Interviewer: The target is RNA polymerase subunit sigma-24 from Cytophagia: MKRSSDQIFDELLVLRCQDKDQTAVGLLWKRWQPKVLSWSYGFLKDQDQAYEIAQESWVSIIKCIHKLKDPALFRFWAYKIVQRRAADWIKQQQRERNSVHQFEVENISPSEAEPQGQMELMLAAIHDLPQQHQQVLRLFYLEKTPIKIIAQILDKPEGTVKSSLYHAREQLKKKLKYESYE

The starting minibinder is: SIRKKARKALVKLIGGKMSAEEFEEEAKRLKEEAKSASKEEREALANIVKIGAEYAKFSPEHKEKGKKFIKALQ

A model of the two together, with the target as the first chain:
């Protein structure tokens, strides 16, 4: 299936952003912010933090967009930026928990994260997998990214991506089987 | 620069101010000019020309979306 007109429009927006066109920056943000936020939430499962990571990701996206050689790869290139920001935040949280416990804040926000239906259960199961497996599953099944492009995004050979997909599927299948066991 | 000229032509194509034939002629002129340009400039031009060629194949309904899209950029 060839590219849609919306994909072509996004590629033009990327080109105009590389020319520092602020109207194009605003339109790119407006068109892509829901997706960037969705990716951020998928990595963090914390709505307030997802907004912050999305904002930080946009700063990086606009700062580095001149380095993107092929505008057709914007979606996958931006995904990698969001993923890196989320991973950095997770690492920072682990470091803060490993340091001296310095404050206690008793603010508990209820979370409405209960899955509804088979798709919701699958998304929740993907979130519980190791980050590497989440990446390849989300790119391949949710973002419908060809293996060749996934390999470019992840800087890995296609064979490695295929192997990762296989192992990620097996872990997902095991996870779903366990949850249906209850 | 060649890249900038190509991007302007692409905007005109999508905005309906340049026909597919006119875009192809401009792409040929720019490819000739690019023979003395850097590898990066030639690659950027090739990407833009590919985008324009693919856009030219879209139905009239999608081309009307392109005109509205360009208006939003102005």
């Amino acid at each position: 299936m060839k590219r849609s007109s919306d994909q072509i429009f996004d590629e033009l927006l990327v080109l105009r952003c590389q020319d520092k066109d602020q109207t194009a920056v605003g339109l790119l943000w407006k068109r892509w912010q829901p997706k960037v936020l969705s990716w951020s939430y998928g990595f963090l499962k914390d709505q307030d933090q997802a907004y912050e990571i999305a904002q930080e990701s946009w700063v990086s996206i606009i700062k580095c967009i001149h380095k993107l050689k092929d505008p057709a790869l914007f979606r996958f290139w931006a995904y990698k930026i969001v993923q890196r920001r989320a991973a950095d935040w997770i690492k920072q949280q682990q470091r803060e928990r490993n340091s001296v416990h310095q404050f206690e804040v008793e603010n508990i926000s209820p979370s409405e994260a209960e899955p509804q239906g088979q798709m919701e259960l699958m998304l929740a199961a993907i979130h519980d997998l190791p980050q590497q497996h989440q990446q390849v599953l989300r790119l391949f099944y949710l973002e419908k990214t060809p293996i060749k492009i996934i390999a470019q995004i992840l800087d890995k050979p296609e064979g490695t991506v295929k192997s990762s997909l296989y192992h990620a599927r097996e872990q997902l299948k095991k996870k779903l089987k366990y949850e249906s066991y209850e | 620069s060649i890249r900038k000229k190509a991007r302007k032509a692409l905007v005109k194509l999508i905005g309906g101010k340049m026909s597919a034939e006119e875009f192809e002629e401009e792409a040929k002129r720019l490819k000739e000019e690019a023979k003395s340009a850097s590898k990066e400039e030639r690659e950027a031009l090739a990407n833009i020309v590919k985008i324009g060629a693919e856009y030219a194949k879209f139905s009239p309904e999608h081309k009307e979306k392109g005109k509205k899209f360009i208006k939003a950029l102005q």

All structures and outcomes here are computed, and none has been confirmed by experiment.

Would Arg7 to Met, in the binder's first helix, count as an affinity-maturing change?

Designer: Yes, predicted affinity rises greatly, and this variant becomes the reference. Arginine touched target Leu15 and formed a salt bridge with Asp19. Methionine lies against target Leu12, Leu15 and Arg16, while binder Arg3 takes over the bridge and hydrogen-bonds to the Leu15 backbone. Binder Val11 and Ile48 lose their leucine contacts, but a nonpolar side chain at position 7 seems to suit this greasy patch.

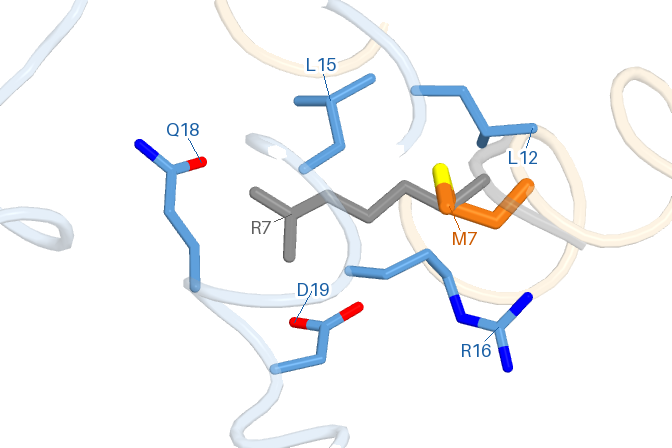
Binder Arg7 to Met, with the old side chain gray, the new one orange, and target Leu12, Leu15, Arg16 and Asp19 blue. Here and below, any dashes link polar atoms that lie close in one sampled model; only those that persist from model to model count as bonds in the text.

Interviewer: What's your verdict on Lys50 to Arg in helix 3 together with Ile70 to Arg in helix 4: help, hindrance or neither?

Designer: A predicted hindrance. Lys50 had no lasting partner, whereas Arg50 bridges to target Glu11 and Asp70 but sits near the target's positive Arg3. Binder Glu54 now touches target Ile8 and approaches the similarly charged Glu11, and position 70 loses its faint touch on target Leu12. Repulsion may offset the new bridges, though neither mutation can be blamed alone.

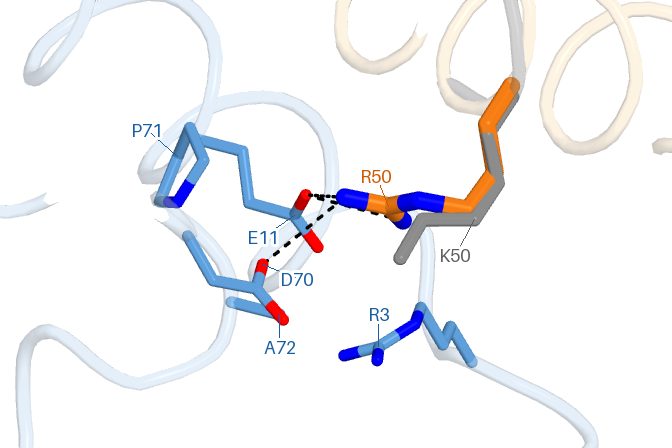
Binder Lys50 to Arg, with target Arg3, Glu11 and Asp70.

Interviewer: What's the effect of Lys65 to Tyr, in helix 4?

Designer: Negative, by prediction. Lysine hydrogen-bonded to target Ser5, paired with Asp6 and leaned on Phe9. Tyrosine only grazes Phe9, and binder Phe58 loses target Arg3. A neutral ring apparently cannot replace a flexible chain with a charged tip.

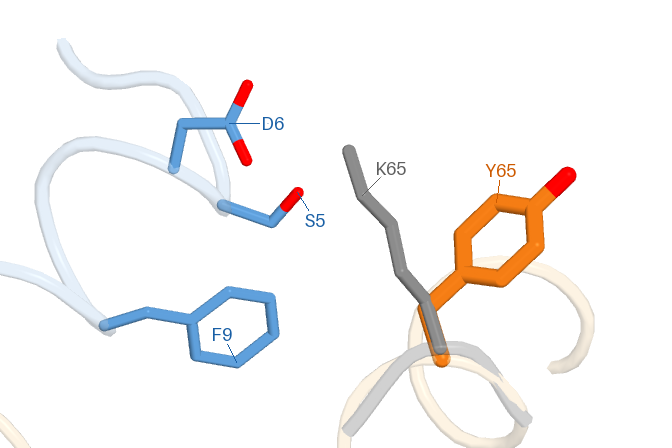
Binder Lys65 to Tyr, with target Ser5, Asp6 and Phe9.

Interviewer: Estimate whether His62 to Tyr, also in helix 4, improves, impairs or maintains binding.

Designer: It likely impairs it, and the predicted drop is large. Histidine hydrogen-bonded to target Ser5. The variant cannot be placed reliably on the target, so no new contacts explain the result. The larger ring may not fit, but that is a guess.

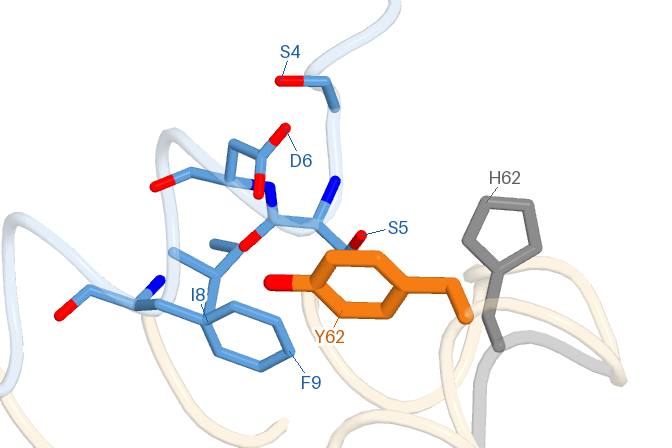
Binder His62 to Tyr, overlaid on the earlier design's pose, with target Ser4, Ser5 and Asp6.

Interviewer: Is the variant with binder Arg3 to Tyr, in helix 1, an improvement over the reference?

Designer: No, it's a predicted step backward. Arginine hydrogen-bonded to target Gln18 and the Leu15 backbone, and bridged to Asp19. Tyrosine keeps the backbone bond and rests against Asp19, but losing the charge pair and the Gln18 bond probably hurts.

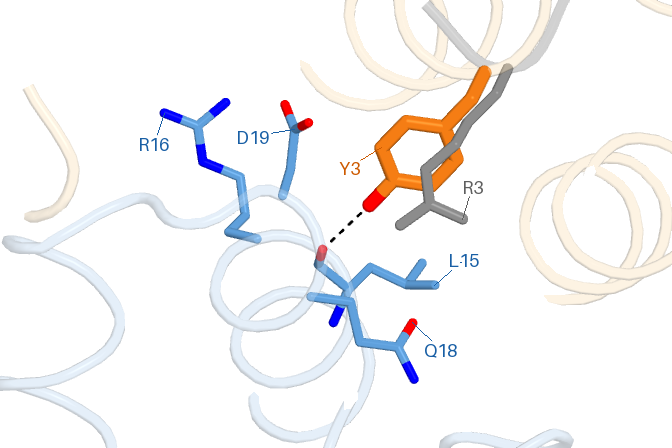
Binder Arg3 to Tyr, with target Leu15, Gln18 and Asp19.

Interviewer: Evaluate binder Arg3 to Ala: better, worse or equivalent?

Designer: A far worse binder, as modelled. Alanine is too short to keep any of arginine's links to target Leu15, Gln18 and Asp19. Tyrosine retained some contact and cost less, which suggests that both reach and charge matter here.

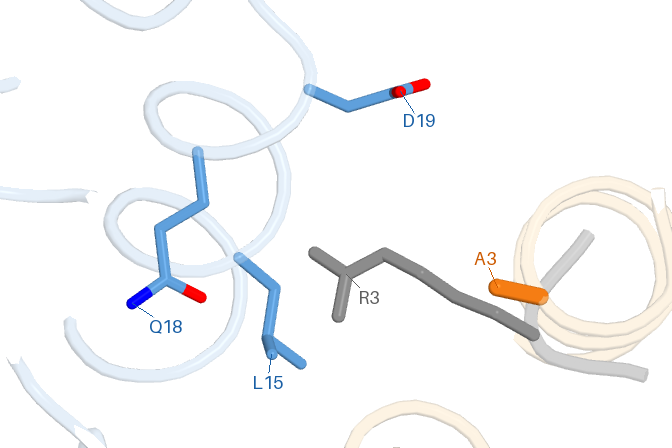
Binder Arg3 to Ala, with target Leu15, Gln18 and Asp19.

Interviewer: Would Val11 to Asp in helix 1, combined with Ile51 to Asp in helix 3, mature affinity?

Designer: No, computed affinity erodes severely. Val11 only brushed target Arg16, while Ile51 nestled against target Ile8 and Glu11. No trustworthy arrangement emerges for this variant. Burying a carboxylate beside Glu11 could be costly, but the two mutations' effects cannot be separated.

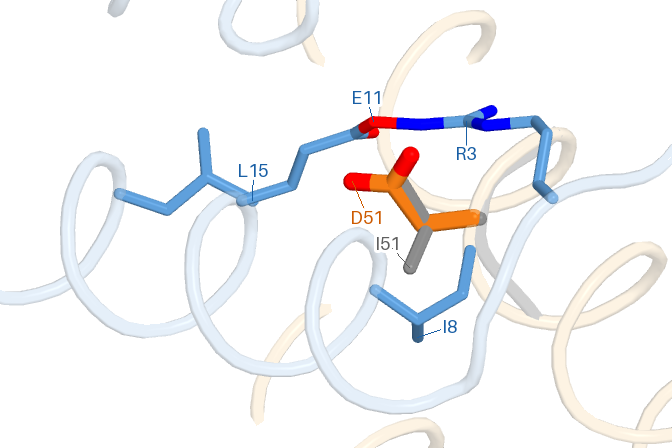
Binder Ile51 to Asp, overlaid on the earlier design's pose, with target Ile8 and Glu11.

Interviewer: Is Leu73 to Phe, near the end of helix 4, a help, a hindrance or neither?

Designer: A major hindrance in the prediction. Leucine fitted among target Leu12, Arg16, Thr23, Ala24 and Leu27. Phenylalanine keeps Ala24 and Leu27 and picks up Leu13, but loses the rest. Both side chains are hydrophobic, so shape is the likely problem.

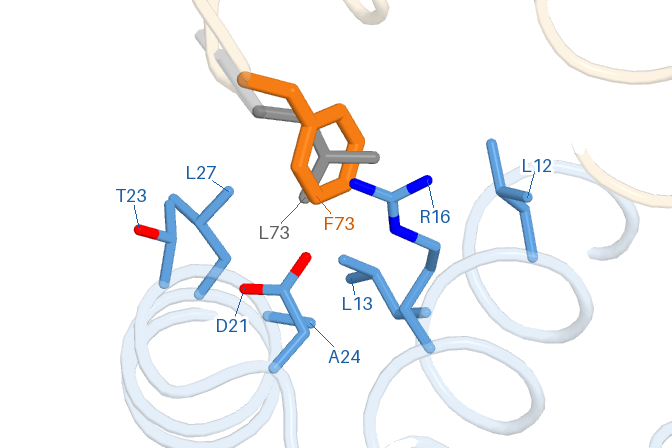
Binder Leu73 to Phe, with target Leu12, Leu13, Arg16, Thr23, Ala24 and Leu27.

Interviewer: What's the effect of binder Met7 to Gly?

Designer: Negative for predicted binding. Glycine gives up methionine's hold on target Leu12, Leu15 and Arg16. Binder Val11 and Ile48 regain their leucine contacts, while Phe58 loses target Arg3. The neighbors seemingly cannot make up for the missing side chain, and glycine may also loosen the helix.

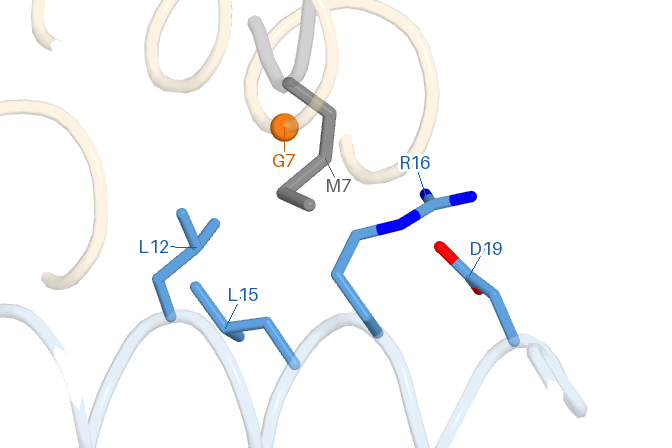
Binder Met7 to Gly, with target Leu12, Leu15 and Arg16.

Interviewer: Do Met7 to Glu and Ile14 to Leu, together in helix 1, improve, impair or maintain binding?

Designer: They are expected to impair it badly. Glutamate trades methionine's nonpolar contacts for a salt bridge with target Arg16, and lands near the negative Asp19. Binder Ile48 regains target Leu15, and position 14 touches target Phe9 either way. The misplaced charge is a plausible cause, though it is never tested alone.

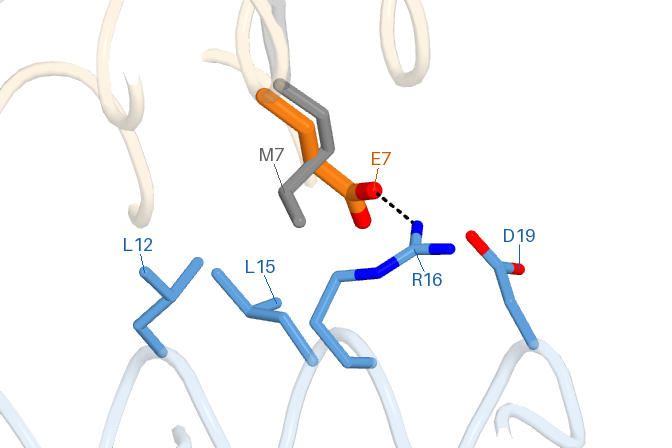
Binder Met7 to Glu, with target Leu12, Leu15, Arg16 and Asp19.

Interviewer: Is the Phe69 to Arg variant, in helix 4, an improvement over the reference?

Designer: No, it's a big step backward by prediction. Phenylalanine covered target Phe9, Leu12 and Leu13. Arginine keeps Phe9 but leaves the leucines, bonding to the target's Ser5 backbone and Asp6 while nearing its positive Arg31. Binder Tyr55 and Lys65 lose Phe9, and Lys65 also loses its Ser5 bond. The new polar links appear to be poor payment for a disrupted hydrophobic cluster.

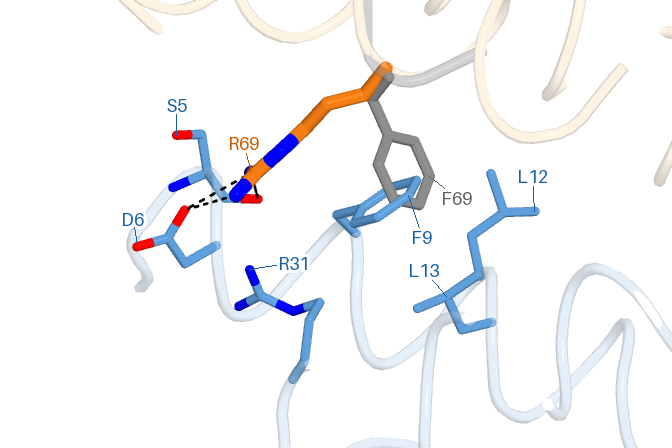
Binder Phe69 to Arg, with target Ser5, Asp6, Phe9, Leu12, Leu13 and Arg31.

Interviewer: Evaluate Phe58 to His, in the loop before helix 4: better, worse or equivalent?

Designer: A worse binder, as computed. Phenylalanine lay across target Arg3, Ser4, Ser5 and Ile8. Histidine holds none of them consistently, and binder Ile51 loses Ile8 too. The smaller, more polar ring probably covers this surface poorly.

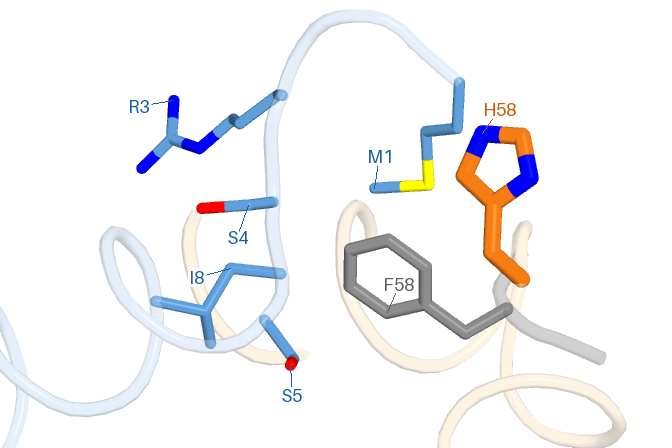
Binder Phe58 to His, with target Arg3, Ser4, Ser5 and Ile8.

Interviewer: Would binder Ile51 to Tyr be an affinity-maturing mutation?

Designer: No, it sharply erodes predicted affinity. Tyrosine keeps target Ile8 and Glu11 and adds Leu15 and Pro71, while binder Met7 loses target Leu12. The contacts alone don't explain so large a drop, though the bulky ring may crowd the interface.

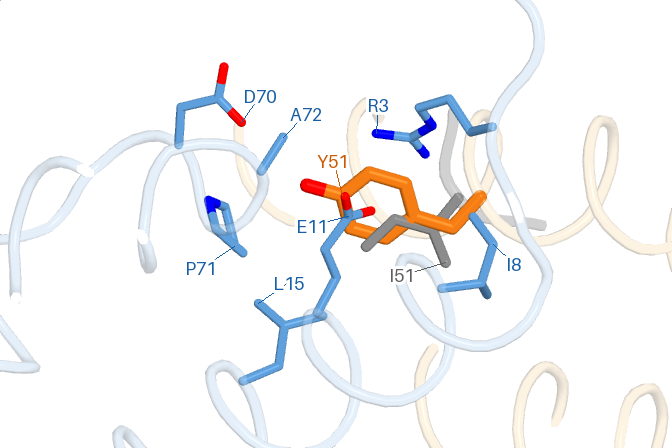
Binder Ile51 to Tyr, with target Ile8, Glu11, Leu15 and Pro71.

Interviewer: And your verdict on binder Phe58 to Met?

Designer: A predicted help, and it joins Met7 in the reference. Methionine keeps target Ser4, Ser5 and Ile8 and lets go of Arg3. No added contact accounts for the gain. Given the histidine result, I infer that this site prefers a nonpolar side chain, and that a flexible one settles in more easily.

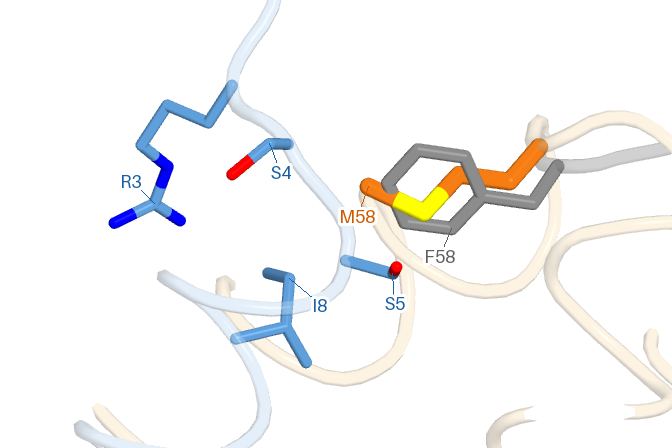
Binder Phe58 to Met, with target Arg3, Ser4, Ser5 and Ile8.

Interviewer: What's the effect of Met7 to Val together with Asn47 to Arg, in helix 3?

Designer: Positive, as modelled, so both are carried forward. Valine touches only target Leu15, but binder Leu10 and Val11 now meet target Leu12, and Ile48 meets Leu15. Arg47 keeps asparagine's hydrogen bond to the target's Lys69 backbone and lies along Lys69 and Asp70 instead of Pro71. Binder His62 loses its bond to target Ser5, and Phe69 and Leu73 lose Leu12. The smaller valine may let its neighbors close in, but either mutation could be responsible for the gain.

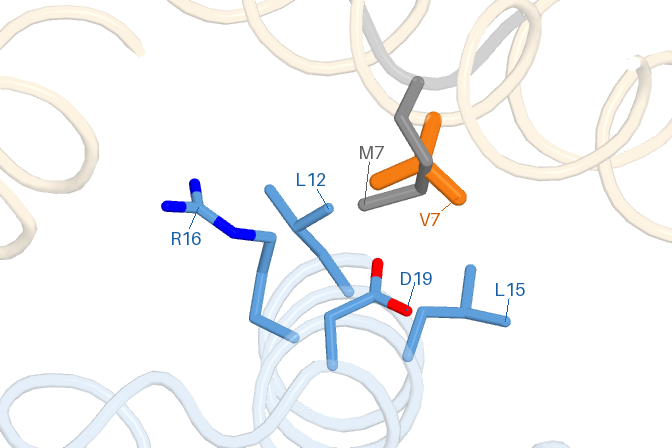
Binder Met7 to Val, with target Leu12, Leu15 and Arg16.

Interviewer: Which design comes out best overall?

Designer: The one carrying Arg7 to Val, Asn47 to Arg and Phe58 to Met. It is predicted to bind far better than the start, with a confidently modelled interface. Its sequence is: SIRKKAVKALVKLIGGKMSAEEFEEEAKRLKEEAKSASKEEREALARIVKIGAEYAKMSPEHKEKGKKFIKALQ

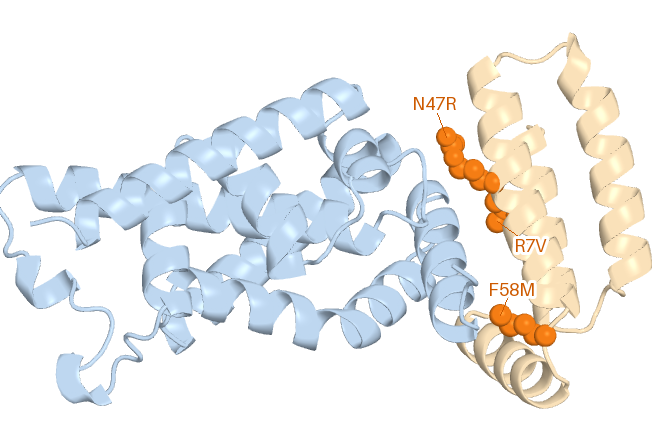
The final complex, with the target pale blue, the binder pale orange, and side chains that differ from the start as orange spheres.

Interviewer: What does this target want from a binder?

Designer: The predictions favor well-fitted nonpolar cover over target Ile8, Phe9, Leu12, Leu13 and Leu15, extending to Ala24 and Leu27. On the binder, that means Ile51, Phe69, Leu73, a flexible Met58, and either methionine at position 7 or valine accompanied by Arg47.

Around that core, they favor binder Arg3 reaching target Gln18 and Asp19, His62 beside target Ser5, and Lys65 alongside target Phe9. They disfavor larger rings at binder positions 51, 62 and 73, tyrosine at 3 or 65, histidine at 58, and cutting position 3 back to alanine or 7 to glycine. They also argue against putting charges into the hydrophobic patch, even where a new salt bridge forms.